Editing a minibinder against Vibrio navarrensis CheD

The target is the probable chemoreceptor glutamine deamidase CheD from Vibrio navarrensis.

Target sequence: MLSVQTIGSHIRRKLYLDPGKCVFGQQESQVCTTILGSCISVIFWHQRTRFFAICHYLAVGGGEQPNEAVERFGRYGKSVLPHMLTLVQQAGIAKSELQVMVVGGASSPNTTGLARQFQIAKRNIEFAHYFLKQHNLPIQFEDTGGEIGRRVSFDCLTGQLDVVLLSG

Starting binder: QPRAMPPPKVDIKGDVARIDFVEQGVKVELKGDVVTVTSPKAKVTRRLTDPAFNVDRNTRVVPAPNHVDVEVVDEYASKTVRITR

Here is the predicted structure of the unmutated complex.
Amino acid sequence: MLSVQTIGSHIRRKLYLDPGKCVFGQQESQVCTTILGSCISVIFWHQRTRFFAICHYLAVGGGEQPNEAVERFGRYGKSVLPHMLTLVQQAGIAKSELQVMVVGGASSPNTTGLARQFQIAKRNIEFAHYFLKQHNLPIQFEDTGGEIGRRVSFDCLTGQLDVVLLSG
Amino acid sequence: QPRAMPPPKVDIKGDVARIDFVEQGVKVELKGDVVTVTSPKAKVTRRLTDPAFNVDRNTRVVPAPNHVDVEVVDEYASKTVRITR
């Protein structure tokens, strides 16, 4: 006997991802938005389970950082990217099924301290590439570099990524 | 202003179930073990033995031996409906 039942109904939330934060979950009915200058968002997405993890790291980080300062956790690529990979492993997701997206790393030629800001953006991009290569995680989508900041919207339920340049 | 998605219109006649997510333009038909889903961008036909599939980025279908789940997403809401046979 045929029957029809609503088994899920959700209002979609909007979440702003602050610099230095990392968000993860599974099957979340939300859109995560962040603004990227020289910072990098690396996004892990698993279509079959709808697991996601997204970061907004500001810099690669130092070689010494012994403590577990939670507030600084997401600010550095050397801290947040290994953590995100641990989350993938804890979710039981094979790396071969993981989709990886990388966005950010812009540097403006009009800012004071131009050379230093260019170096930060370049190092951020290079570290994302290095880390992902070392862990055999090919990038399915990349929008990095250039001179214009980006607004990123990541749909945590569908895996859709939208990137909009901030100047028109 | 976000709001919950209205329930779809449901029409069951004999061994055929039809569901219409009117505002989203998604129509679902289950007849026997064959499910057909039409969205604004695509029309897909599969069997209940097939794996999960997307009709488009906003319409996901998860078949199972005795039911099919259809998830529809729009700008401010999502809803999943199960058709059980």

All structures and outcomes here are computed predictions, untested by experiment.

The first candidate is p.Val81Gln, in the binder's last strand, where valine only grazes target Val4, Gln5 and Thr6. The edited binder should bind about as avidly as the starting design, which stays in place. Glutamine packs against Thr6 and hydrogen bonds to it, backbone included, but these bonds may only repay the cost of taking an amide out of water.

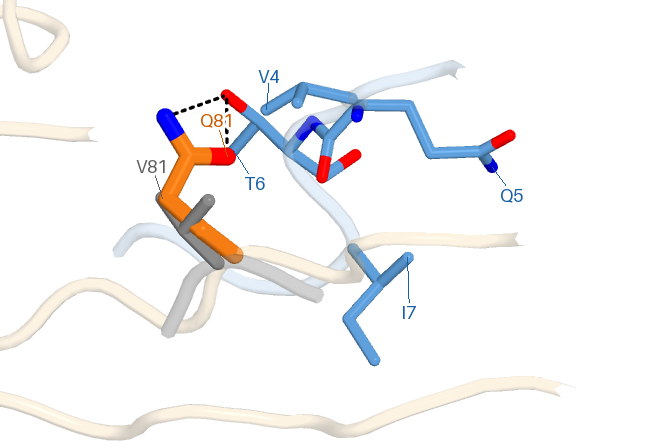
The p.Val81Gln edit beside target Val4, Gln5, Thr6 and Ile7, with the old side chain gray, the new one orange and target residues blue. The close-ups each come from a single predicted structure, whose polar contacts are dashed; some don't hold up in repeat predictions, and the text doesn't count them.

Next is p.Val16Met, in the binder's second strand, where valine brushes target Leu2. The edit is predicted to make binding essentially no different and is dropped. Methionine also just brushes Leu2, so its extra length apparently buries little.

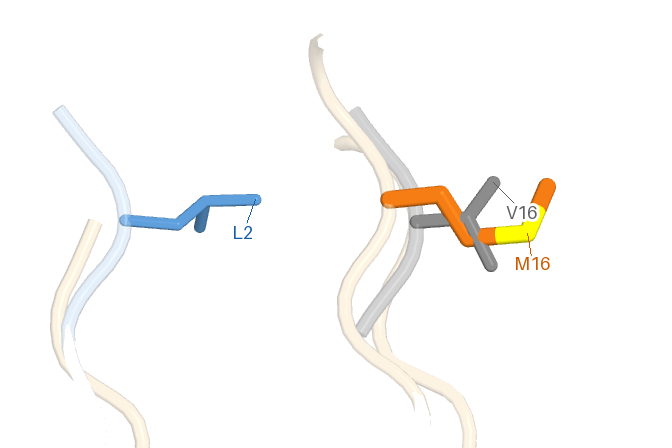
The p.Val16Met edit beside target Leu2.

The edit p.Glu75Lys reverses the charge of a binder loop residue in faint contact with target Arg12. When it is introduced, predicted binding is left essentially unchanged, and glutamate stays. Lysine is equally peripheral, which probably explains why the charge matters so little.

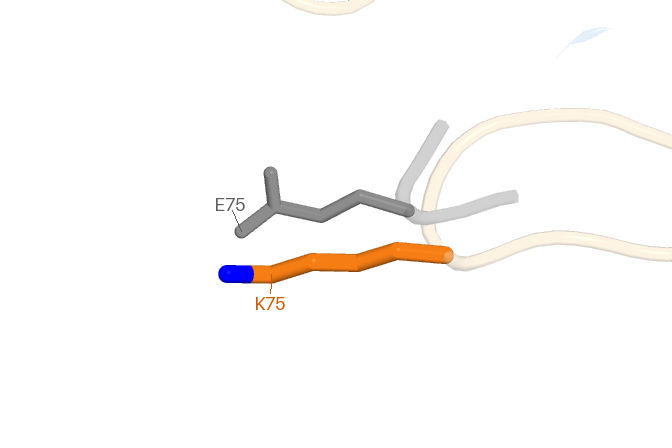
The p.Glu75Lys edit, with no target residue near enough to draw.

With p.Ala17Leu, a second-strand alanine that hardly reaches target Leu2 becomes larger. The variant is expected to perform on par with the best design so far and is not kept. Leucine packs against target Leu2 and Val4, but binder Ile83 loses its contact with Val4, so one hydrophobic contact may simply replace another.

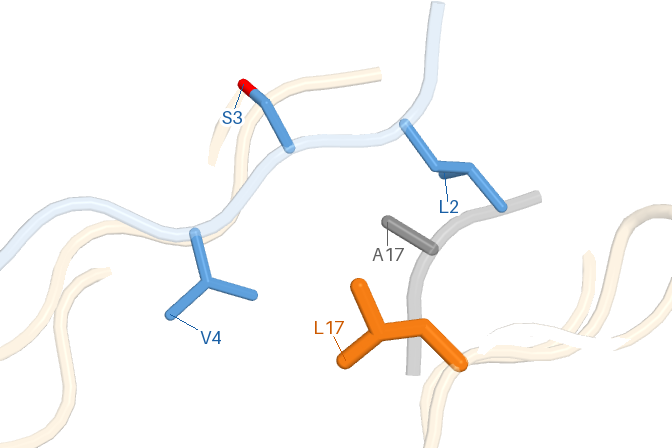
The p.Ala17Leu edit beside target Leu2, Ser3 and Val4.

The next candidate combines p.Arg60Val, p.Asp69Gly and p.Ser78Ala, in the binder's last three strands. Arg60 lies near the like-charged target Arg50, Asp69 rests on target Ile7, and Ser78 pairs backbones with target His10 and hydrogen bonds to target Ser29. This binder should bind far less avidly than the best design so far and is discarded. No reliable pose emerges. Losing the serine hydroxyl or loosening a strand with glycine could contribute, but neither is tested alone.

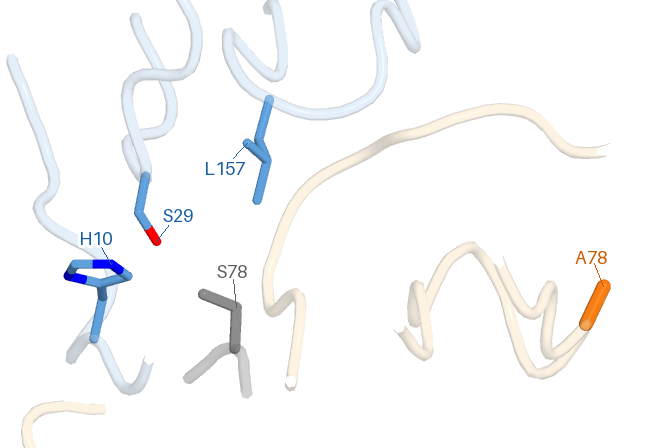
The p.Ser78Ala edit, overlaid on the earlier design's pose, with target His10, Ser29 and Leu157.

Three more strand edits follow: p.Ile12Thr, p.Glu71Lys and p.Ile83Val. Binder Ile12 and Ile83 pack against target Leu2 and Val4 respectively, and Glu71 forms a salt bridge with target Arg50. Together the edits make predicted binding weaker, and none is kept. The pose is too uncertain to read, though smaller side chains at hydrophobic contacts and a lysine facing arginine are both plausible costs.

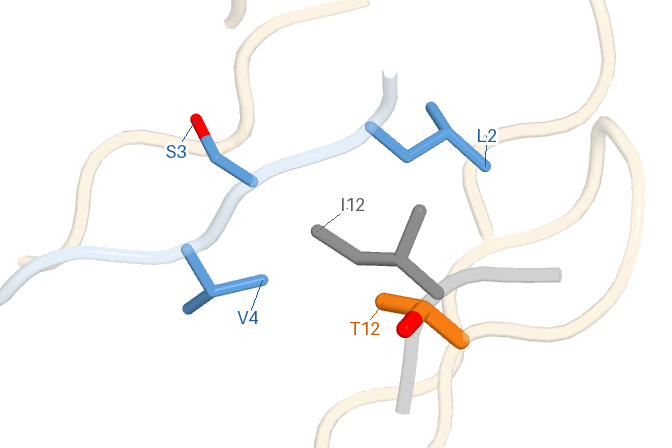
The p.Ile12Thr edit beside target Leu2, Ser3 and Val4.

Then come p.Val62Glu, p.Tyr76Asp and p.Arg85Leu. Binder Val62, in a strand, has no lasting target contact, loop residue Tyr76 pairs backbones with target Arg12, and the terminal Arg85 skims target Met1 and Leu2. With these edits, predicted binding is improved, making this the best design so far. The contacts stay the same and do not explain the gain. A more negative binder may suit the target's nearby arginines, but no single edit can be credited.

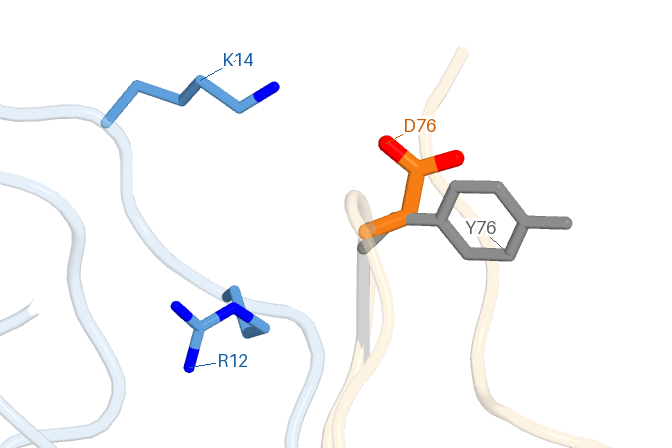
The p.Tyr76Asp edit beside target Arg12 and Lys14.

On this new background, p.Val81Gln is tried again, with valine still grazing target Val4, Gln5 and Thr6. The variant is predicted to perform far worse than the best design so far and is dropped. It has no dependable pose to inspect. Since the same edit was neutral earlier, its effect seems to depend on the surrounding sequence, for reasons the contacts do not reveal.

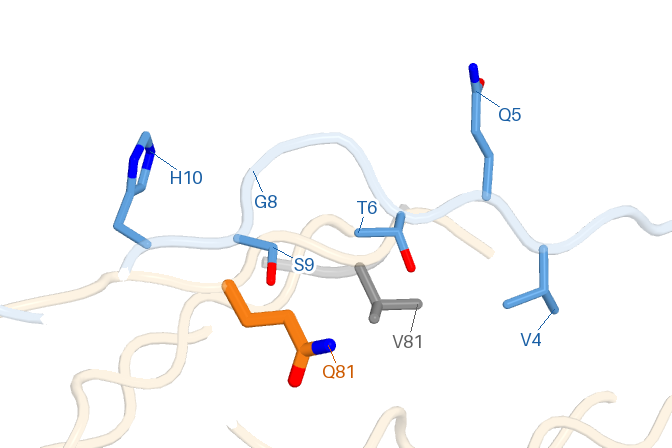
The p.Val81Gln edit, overlaid on the earlier design's pose, with target Val4, Gln5, Thr6 and Gly8 to His10.

In the same strand, p.Lys79Met replaces a lysine that lies against target Thr6 and Ser9 and hydrogen bonds to Ser9. This binder should bind more avidly than the best design so far, and it takes over. Methionine keeps the Thr6 packing and gives up Ser9. It probably helps by offering a similar reach without a positive charge that must shed water near a basic stretch of the target.

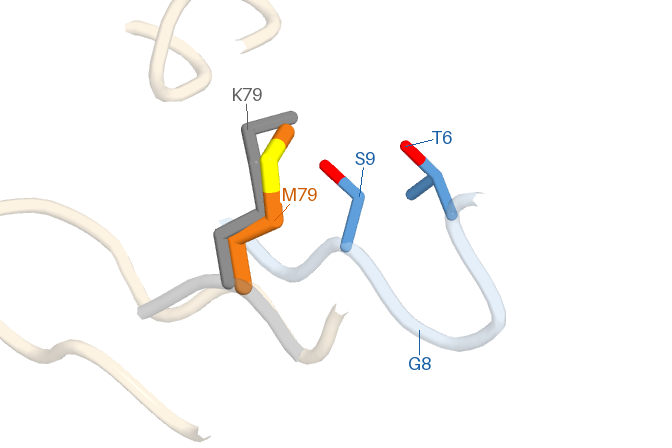
The p.Lys79Met edit beside target Thr6, Gly8 and Ser9.

The edit p.Ala52Phe falls in a binder loop, where alanine makes no consistent target contact. It makes predicted binding stronger and is carried forward. The ring packs against target Gln47 and Arg48, and binder Arg60 gains hydrogen bonds to the backbone of those residues. Phenylalanine seems to bridge a gap that alanine cannot, perhaps settling this target loop against Arg60.

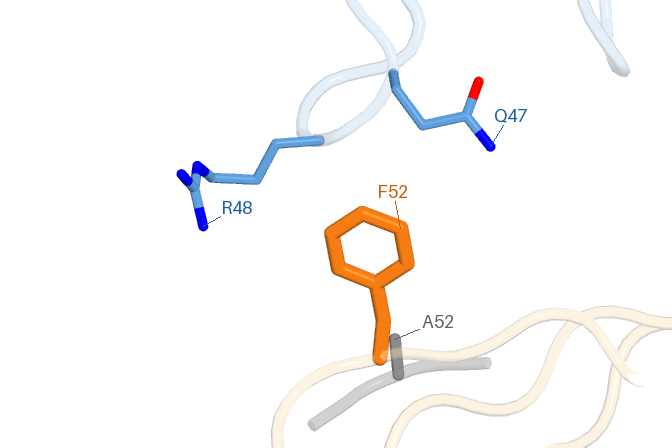
The p.Ala52Phe edit beside target Gln47 and Arg48.

Next, p.Val16Ser, p.Arg60Lys and p.Asp74Gly alter three binder strands. Val16 brushes target Leu2, Arg60 bonds to the Gln47 and Arg48 backbone while lying against Arg50, and Asp74 has a backbone hydrogen bond with target Arg12. When they are introduced, predicted binding is greatly weakened, so all are discarded. Ser16 and Gly74 keep the old contacts, but Lys60 retains only the like-charge proximity to Arg50. Binder Phe52 leaves the target loop and Glu71 loses its packing on target Leu157, while Ile12 gains target Ser3 and Val4, and Val73 gains target Thr158. Arginine's broad hydrogen-bonding head may be needed to hold that loop, although the other edits could share the blame.

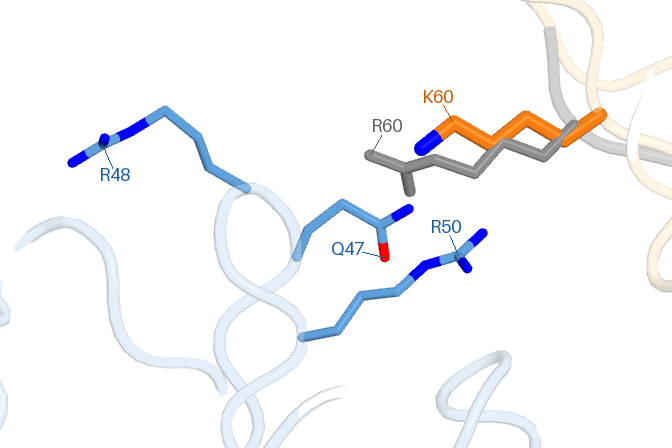
The p.Arg60Lys edit beside target Gln47, Arg48 and Arg50.

Another candidate joins p.Asn54Gln, p.Glu71Asp and p.Leu85Ile. In the binder's strands, Asn54 barely reaches target Gln47, and Glu71 contacts target Arg50 and Leu157. The terminal Leu85 skims target Met1 and Leu2. The variant is expected to perform on par with the best design so far and is not adopted. Gln54 stays marginal, Asp71 keeps the salt bridge but loses Leu157, Ile85 packs against Leu2, and binder Ile12 picks up target Ser3. These small changes may cancel.

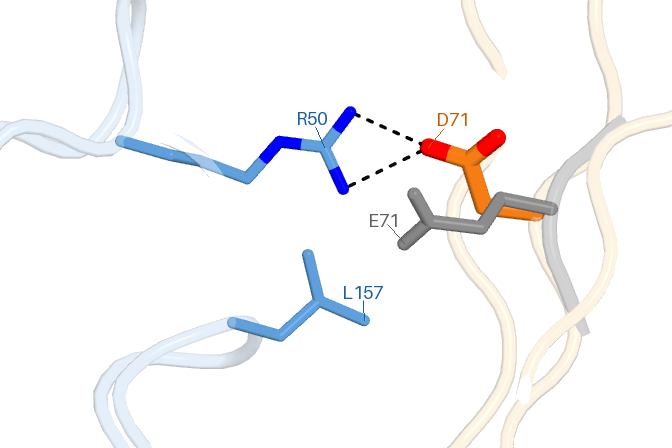
The p.Glu71Asp edit beside target Arg50 and Leu157.

The edit p.Ala77Val sits at the start of the binder's last strand, where alanine lightly touches target His10, Ile11 and Arg12. This binder should bind far less avidly than the best design so far, so alanine stays. No trustworthy pose is found. Binder residues 76 and 78 both pair with the target backbone, and a branched side chain between them may prevent that close approach.

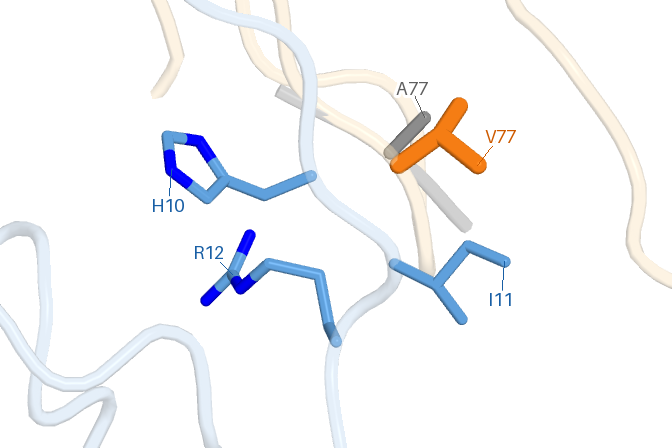
The p.Ala77Val edit beside target His10, Ile11 and Arg12.

Now p.Glu71Asp is tried alone, shortening the strand residue that pairs with target Arg50 and packs against Leu157. It makes predicted binding essentially no different, and glutamate stays. Aspartate again keeps the salt bridge and loses Leu157, suggesting that the packing is dispensable while the charge pair holds.

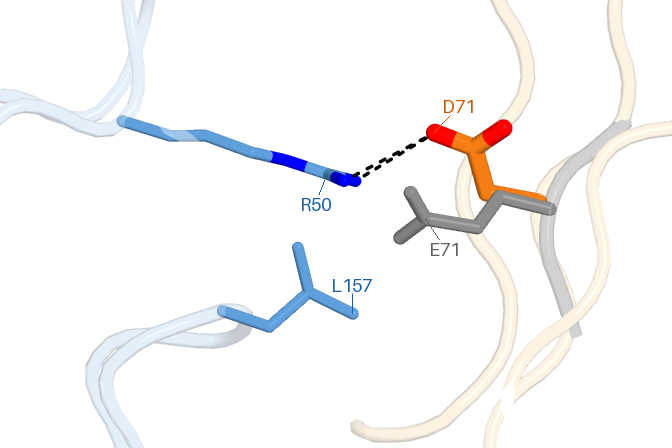
The lone p.Glu71Asp edit beside target Arg50 and Leu157.

The next set is p.Arg57Phe, p.Val73Leu and p.Asp74Trp. Binder loop residue Arg57 rests on target Gln160, while strand residues Val73 and Asp74 meet target Arg12 through packing and a backbone hydrogen bond, respectively. With these edits, predicted binding is greatly weakened, and the set is dropped. There is no credible pose. Added bulk around Arg12 could disturb the fit, but the effects cannot be separated.

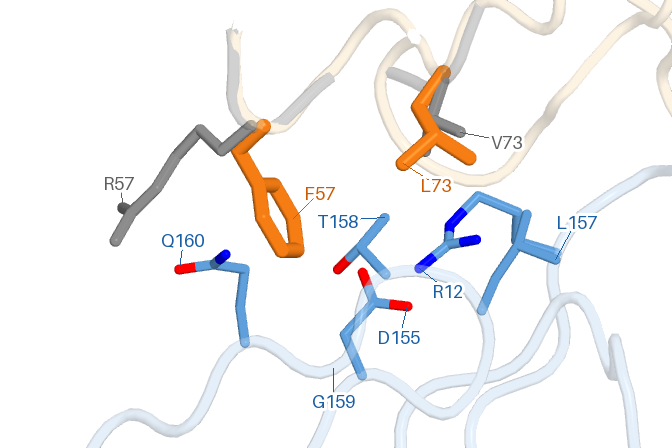
The p.Arg57Phe and p.Val73Leu edits, overlaid on the earlier design's pose, with target Arg12, Asp155 and Leu157 to Gln160.

With p.Val73Ile, the strand valine against target Arg12 gains one carbon. The variant is predicted to perform worse than the best design so far and is not kept. Isoleucine retains Arg12 and adds target Leu157, and binder Ile12 gains target Val4. The extra contacts do not explain the loss, though a site already filled by valine would fit both this result and the leucine-containing candidate.

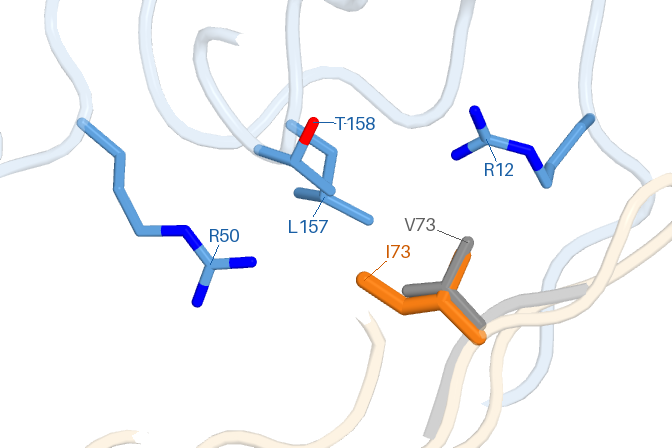
The p.Val73Ile edit beside target Arg12, Arg50, Leu157 and Thr158.

The best design overall carries p.Ala52Phe, p.Val62Glu, p.Tyr76Asp, p.Lys79Met and p.Arg85Leu. It has a confidently modelled interface and is predicted to bind far better than the start.

Final binder: QPRAMPPPKVDIKGDVARIDFVEQGVKVELKGDVVTVTSPKAKVTRRLTDPFFNVDRNTRVEPAPNHVDVEVVDEDASMTVRITL

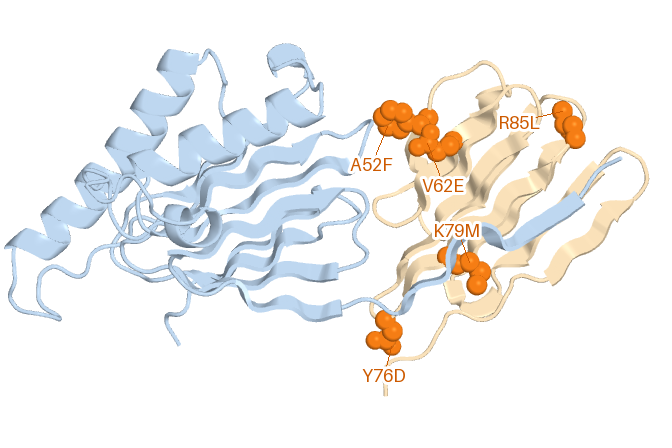
The whole final complex, with the target pale blue, the binder pale orange and side chains that differ from the start as orange spheres.

For this target, the predictions favor a binder that lays a strand along target Ser3 to Arg12, held by backbone hydrogen bonds from binder positions 74, 76, 78, 80, 82 and 84. Along it, they favor a small alanine at 77, an uncharged methionine at 79 against target Thr6, and valine as the safer choice at 81. Hydrophobic binder residues at 10, 12, 19 and 83 cover target Leu2 and Val4, with no sign that enlarging 16 or 17 helps.

Elsewhere, the favored design puts an aromatic ring at binder 52 and arginine at 60 against target Gln47 and Arg48, either acid at 71 against target Arg50, and valine at 73 against target Arg12. The predictions argue against extra bulk at 73 or 77. More tentatively, because these edits were only tried in groups, they discourage replacing Arg60, putting a positive charge at 71, introducing glycine into the strands, or trimming the hydrophobic side chains over target Leu2 and Val4.